Q: The target is a phage tail assembly protein, possibly just one domain of it: MIVTLTKEITVGGEKVKELTIRAPEYDEIAKFGMPFSYSDHGSAKIDMSCTLAYLPVLADIPPSSAKQLLPKDLVTISMQIVGFFTASEVSVS

The starting nanobody, numbered sequentially like the target: EVQLVESGGGLVQAGDSLRLSCTASGRTSIIYGMAWFRQAPGKEREFVSVISLSDGRTDYADSVRGRFSISADSAKNTVYLQMNSLKPEDTAVYYCAVSNLRSRRYLPTADAYYHWGQGTQVTVSS

Predicted structure:
């Protein structure tokens, strides 16, 4: 998944406008856990502390670079991360 | 609250060998890379060597290539640095560091590492 950033960040001396966010693997899920919970209404609630733990690993950027991301981009990426757990929802028609 | 414990440093003569080890313990983030950096008095910390735990590939600073060898025991979260043919220029505090990056692109840079050991002194006399 490619996320276009609102503001460029610097990674390893290079300016980066896009992040590629990969799906988590078994060992990462075992380590970090489920980045969402269900509300009483049945909708997913983002667990931001968990998605932010996933973020540097799935985006392949140093944690120090992740700190440059604007809140809007952190939310966008967090929704993408949650989407890997729910994006396999092939609609049951 | 990861803890990195380096060992194996000491005082040796030029031409001697040393083996450093570093074990990561405690509640760690994912570790995909383990590296050694060093800092001589009055100098900036510099990259020495890295091993990727995902594919076993290694990289070395040019100043140590052919003399130093890095290896890992991923089951024990332990990295080793075999330092052969030591020179006075190798005198430094050696730091172990761990990274959560799978790509090797950033691993020679300090920014790639989210946790660092306390360091172990290596002194090579002429």
């Amino acid at each position: 998944m490619i996320v276009t950033l609102t503001k460029e960040i610097t990674v390893g001396g290079e300016k980066v406008k896009e992040l590629t966010i990969r799906a988590p693997e078994y060992d990462e899920i075992a380590k970090f856990g489920m980045p969402f919970s269900y509300s009483d209404h049945g909708s997913a609630k983002i667990d931001m502390s968990c998605t932010l733990a996933y973020l540097p690993v799935l985006a392949d950027i140093p944690p120090s670079s992740a700190k440059q991301l604007l809140p809007k981009d952190l939310v966008t990426i967090s929704m993408q991360i949650v989407g890997f757990f729910t994006a396999s929802e092939v609609s049951v028609s | 609250e990861v803890q990195l414990v380096e060992s194996g440093g000491g005082l040796v003569q030029a031409g001697d060998s040393l083996r450093l080890s570093c074990t990561a313990s405690g509640r760690t983030s994912i570790i995909y890379g383990m590296a050694w950096f060093r800092q001589a008095p009055g100098k900036e910390r510099e990259f020495v060597s890295v091993i990727s735990l995902s594919d076993g590939r290694t990289d070395y600073a040019d100043s140590v290539r052919g003399r130093f060898s890095i290896s890992a025991d991923s089951a024990k979260n332990t990295v080793y640095l075999q330092m052969n043919s030591l020179k006075p220029e190798d005198t430094a505090v050696y730091y172990c560091a761990v990274s959560n990056l799978r790509s090797r692109r950033y691993l020679p840079t300090a920014d790639a590492y989210y946790h660092w050991g306390q360091g172990t002194q290596v002194t090579v006399s002429s």

A: All structures and outcomes here are computed, so the verdicts reflect predicted interface quality and not measured affinity.

Q: Round one mutates the binder's Ile30 to Ser and Ser103 to Gly. What happens?

A: The pair is a predicted loss. Ile30, in CDR1, packs against the target's Glu28, Lys31 and Phe32, while Ser103, in CDR3, makes a backbone hydrogen bond to its Asp60. The variant has no reliable placement on the target, and this round cannot separate the two effects.

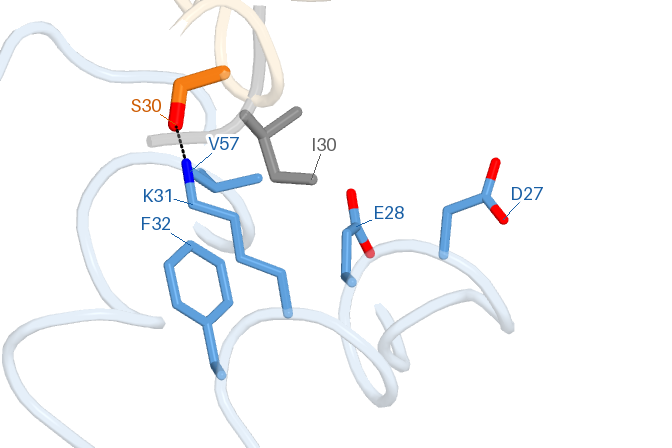
Ile30 to Ser near the target's Glu28, Lys31 and Phe32, with the old side chain gray, the new one orange and target residues blue. Only one of the repeated predictions is pictured each time, with dashes for its possible hydrogen bonds; a bond that most other predictions lack is treated as absent in the text.

Q: What about the binder's Tyr114 to Arg?

A: It is strongly disfavored by the calculation. This CDR3 tyrosine only grazes the target's Pro63, yet with arginine the binding arrangement becomes uncertain. So light a contact does not explain so large a loss.

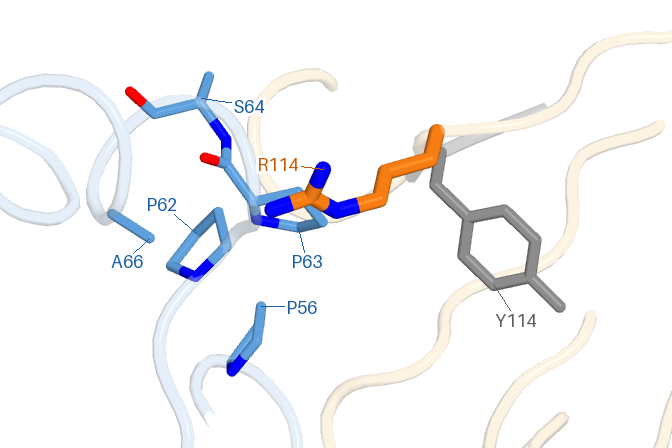
Tyr114 to Arg, overlaid on the earlier pose, by the target's Pro62, Pro63 and Ser64.

Q: And Tyr114 to Met?

A: That is inferior by the score, though less so than arginine. Again no dependable pose emerges. Methionine may retain some of the ring's nonpolar character, but it lacks the flat, rigid shape.

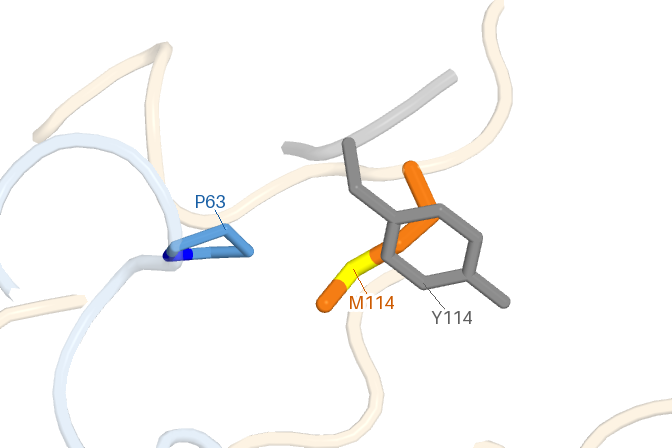
Tyr114 to Met beside the target's Pro63.

Q: How does the binder's Thr28 to Ala fare?

A: It is predicted to be tolerated, with essentially no change. Both versions of this CDR1 residue make a backbone hydrogen bond to the target's Lys31, which suggests the threonine side chain adds little. The starting sequence stays the best design so far.

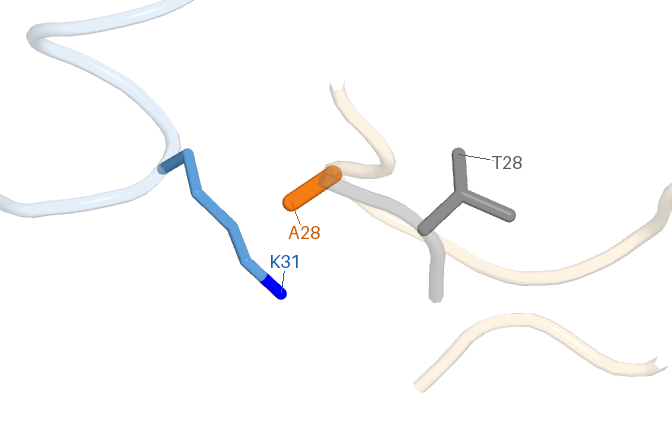
Thr28 to Ala, with the old binder overlaid on the new pose, near the target's Lys31.

Q: What does Ile30 to Ser do alone?

A: It is computed to be unfavorable, so this mutation is enough to cause a loss. No trustworthy pose remains. A small polar serine probably cannot cover the target's Phe32 and the carbon stretches of Glu28 and Lys31 as isoleucine does.

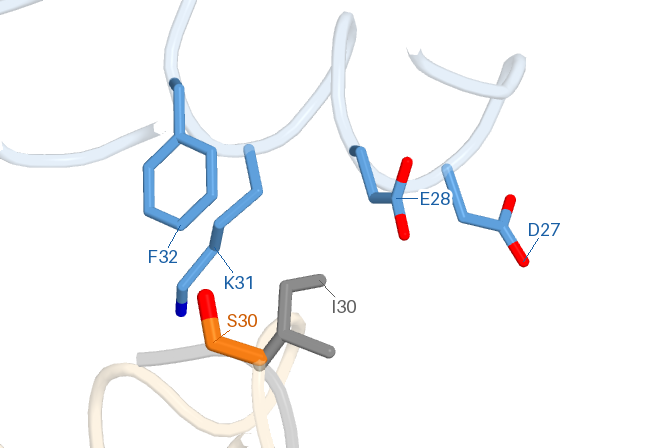
Ile30 to Ser, overlaid on the earlier pose, by the target's Asp27, Glu28, Lys31 and Phe32.

Q: Suppose the binder takes Ile30 to Gly with Leu101 to Phe?

A: The result is a large predicted loss, with the docking left unresolved. Glycine removes the side chain that meets the target's Phe32. Leu101, in CDR3, lies against the target's Asp60, Ile61 and Pro62, where a ring might fit poorly, but either mutation could be responsible.

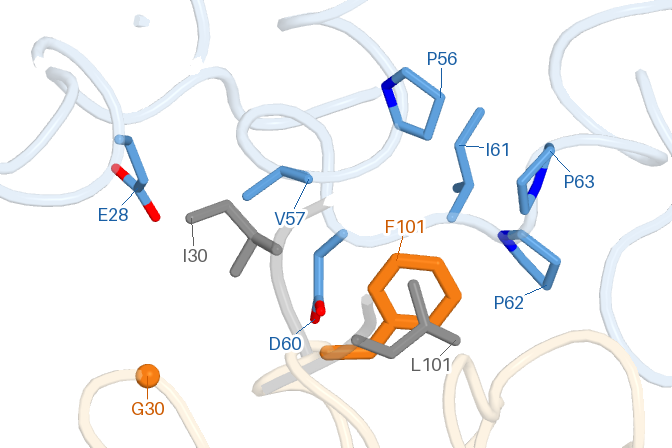
Ile30 to Gly and Leu101 to Phe, with the target's Glu28, Asp60, Ile61 and Pro62.

Q: What comes of the binder's Ser103 to His?

A: The calculation disfavors it and finds no convincing pose. Serine's bond to the target's Asp60 runs through the backbone, which histidine also has, so any problem may lie in bulk or loop shape.

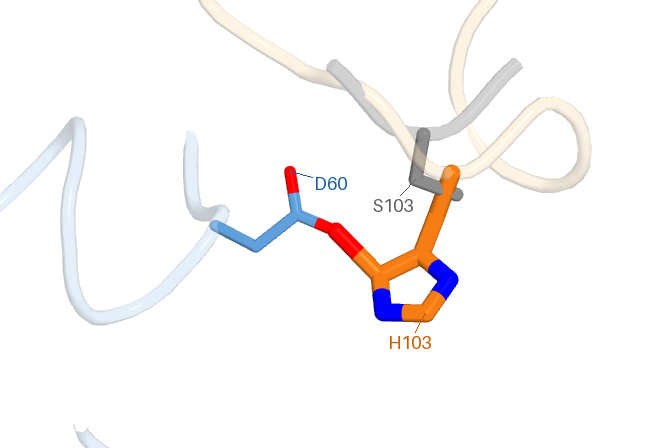
Ser103 to His next to the target's Asp60.

Q: How about Ser29 to Asn together with Asn100 to Tyr in the binder?

A: This is a predicted gain, and both mutations enter the best design so far. In CDR1, Ser29 only brushes the target's Lys31 and Phe32, whereas Asn29 packs on and hydrogen bonds to its Asp27. In CDR3, Tyr100 keeps asparagine's contact with the target's Val57 and also reaches Lys31, with both packing and a hydrogen bond. Longer reach may help, though neither mutation can take sole credit.

Elsewhere, the binder's Arg27 bonds to the backbone of the target's Ala30, Arg105 forms a salt bridge with Glu14, and Tyr114 meets Val57. The binder's Tyr32 loses its hydrogen bond to Glu28.

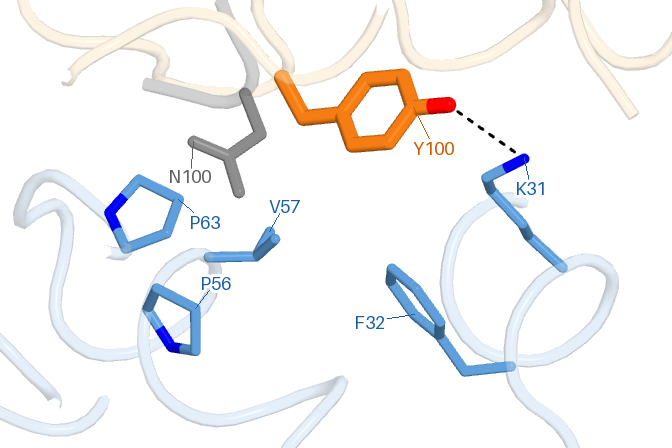
Asn100 to Tyr among the target's Lys31, Phe32 and Val57.

Q: On that design, what does Tyr114 to Glu do?

A: It is predicted to be very damaging. The ring now rests on the target's Val57 and Pro63, nonpolar residues that offer a carboxylate no partner. That mismatch may be why the pose becomes uncertain.

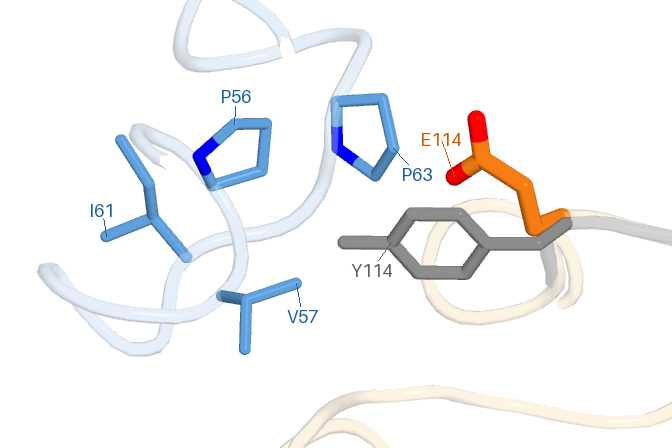
Tyr114 to Glu near the target's Val57 and Pro63.

Q: And the binder's Leu101 to Val with Arg102 to Lys?

A: Together they are inferior by the score, and the binder has no clear placement. Valine has less reach than leucine toward the target's Asp60, Ile61 and Pro62. Arg102 forms salt bridges with the target's Glu25 and Glu28 and a backbone bond to Asp60, despite lying against the like-charged Arg22. Lysine keeps the charge but may not span both glutamates. The individual effects are unknown.

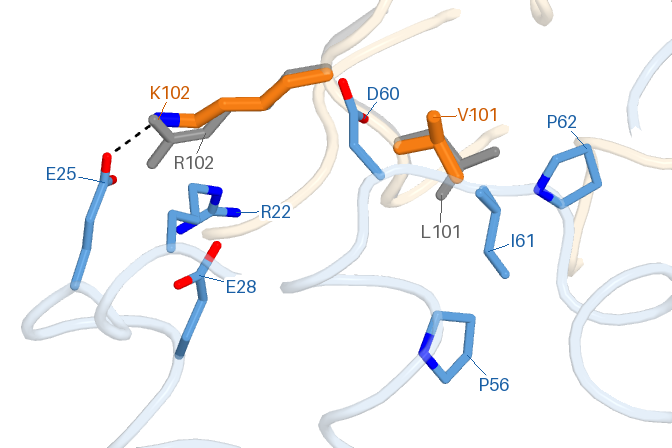
Leu101 to Val and Arg102 to Lys, with the target's Arg22, Glu25, Glu28 and Ile61.

Q: What follows from Tyr100 to Glu plus Leu101 to Ile?

A: The calculation heavily disfavors the pair and yields no reliable complex. Glutamate could in principle pair with the target's Lys31, but it gives up the ring that lies on Val57. Isoleucine branches nearer the backbone than leucine and may fit differently against the target's Ile61 and Pro62. Either or both could matter.

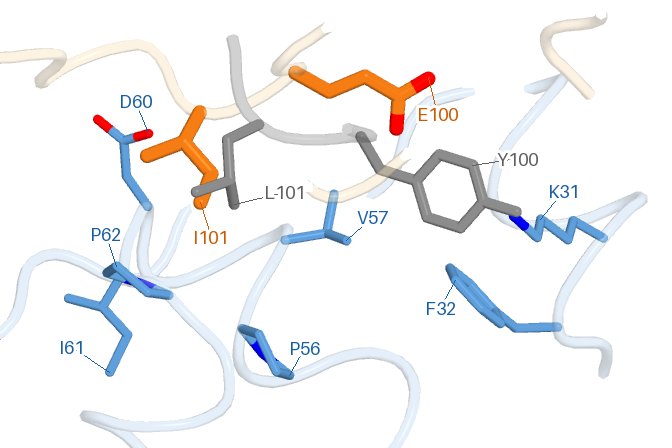
Tyr100 to Glu and Leu101 to Ile, with the target's Lys31, Val57, Ile61 and Pro62.

Q: What about Tyr114 to Asp?

A: It is computed to be highly unfavorable, with no settled pose. Short, charged aspartate seems a poor substitute for a ring against the target's Val57 and Pro63.

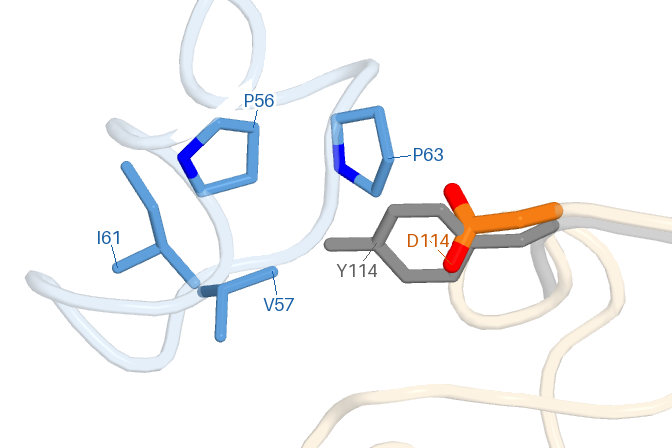
Tyr114 to Asp near the target's Val57 and Pro63.

Q: And Tyr114 to Gln?

A: This is far inferior by the score, and its placement is uncertain too. Glutamine is neutral, so charge alone cannot explain the losses here. All the replacements lack the aromatic ring, which may cover the target's Val57 and Pro63 or support the binder's own loop.

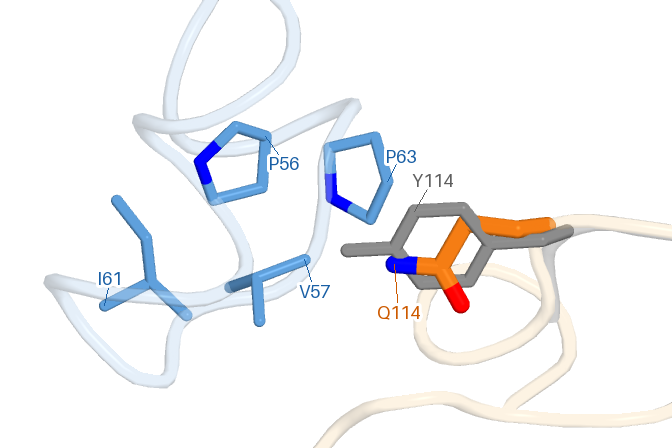
Tyr114 to Gln near the target's Val57 and Pro63.

Q: What happens with the binder's Arg27 to Trp?

A: It brings a large predicted gain and joins the best design so far. In CDR1, arginine hydrogen bonds to the backbone of the target's Ala30 and Lys31, while tryptophan has no consistent contact with the target. Its own contacts therefore do not explain the gain, though it might reshape the loop.

Elsewhere in the binder, Tyr32 regains its bond to the target's Glu28, Ser103 gains one to Asp60, and Asp111 packs on Pro62. Tyr100 loses its Lys31 bond and Val57 packing, and Leu101 leaves Asp60.

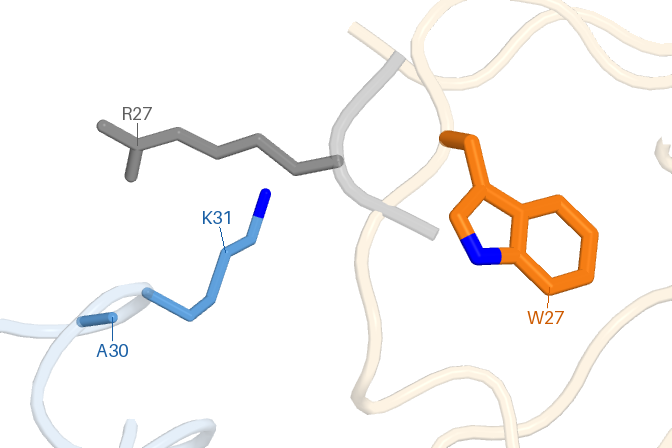
Arg27 to Trp beside the target's Ala30 and Lys31.

Q: How does the binder's Ile30 to Arg do?

A: It is predicted to be severely damaging. Arginine gains a salt bridge with the target's Glu25 but gives up isoleucine's packing on Asp27, Glu28, Lys31 and Phe32. The binder's Tyr32 also loses its Glu28 bond and Tyr106 leaves Ile61, although Leu101 and Arg102 gain contacts around Asp60 and Arg22. As with serine, the lost nonpolar packing is the likely cost.

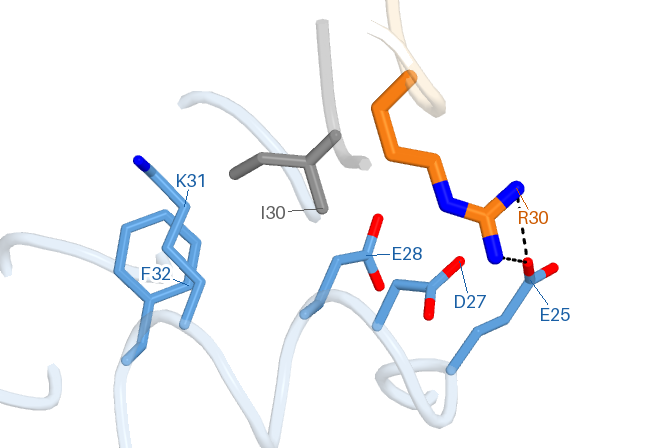
Ile30 to Arg among the target's Glu25, Asp27, Glu28, Lys31 and Phe32.

Q: And the binder's Tyr106 to Ile?

A: It is predicted to be advantageous and is kept. This CDR3 tyrosine touches the target's Val11, Gly12, Ile61 and Pro62, while isoleucine retains only Val11 and Pro62. The compact nonpolar side chain may let the loop settle better: the binder's Tyr100 returns to Val57, and Leu101 and Arg102 re-engage Asp60, although Ser103 loses a hydrogen bond there.

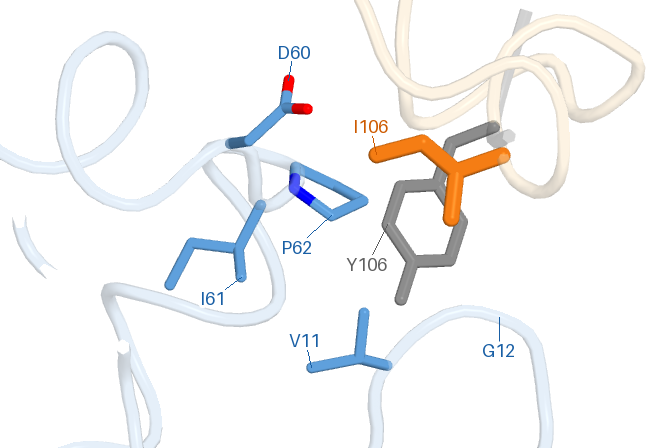
Tyr106 to Ile near the target's Val11, Gly12, Ile61 and Pro62.

Q: Which design is best overall?

A: The one carrying Arg27 to Trp, Ser29 to Asn, Asn100 to Tyr and Tyr106 to Ile. It is far superior to the start by the score, and its interface is modelled with confidence.

Its sequence is: EVQLVESGGGLVQAGDSLRLSCTASGWTNIIYGMAWFRQAPGKEREFVSVISLSDGRTDYADSVRGRFSISADSAKNTVYLQMNSLKPEDTAVYYCAVSYLRSRRILPTADAYYHWGQGTQVTVSS

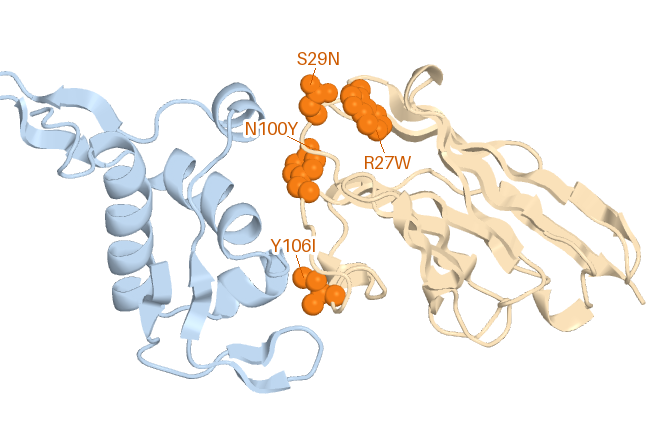
The final complex, with the target pale blue, the binder pale orange and side chains that differ from the start as orange spheres.

Q: What does this target want from a binder?

A: The predictions favor well-fitted nonpolar side chains: the binder's Ile30 on the helical patch around the target's Phe32, Leu101 on Ile61 and Pro62, the compact Ile106 on Val11 and Pro62, and the Tyr114 ring by Pro63. They also favor Asn29 by the target's Asp27 and Tyr100 on Val57, taken as a pair, and Trp27 despite its lack of steady contact.

Polar contacts complete the modelled interface. The binder's Arg102 bridges the target's Glu25 and Glu28, Tyr32 bonds to Glu28, and the backbones of Arg102 and Ser103 bond to Asp60. Its Arg105 bonds to the backbone of Val11 and Gly12, and Asp111 to Ser64.

Binder position 28 tolerates alanine. The predictions argue against serine or arginine at 30, histidine at 103, and losing the ring at 114, especially to a polar or charged residue. Changes at 101 and 102 appear only in disfavored pairs, so keeping leucine and arginine there is the cautious choice.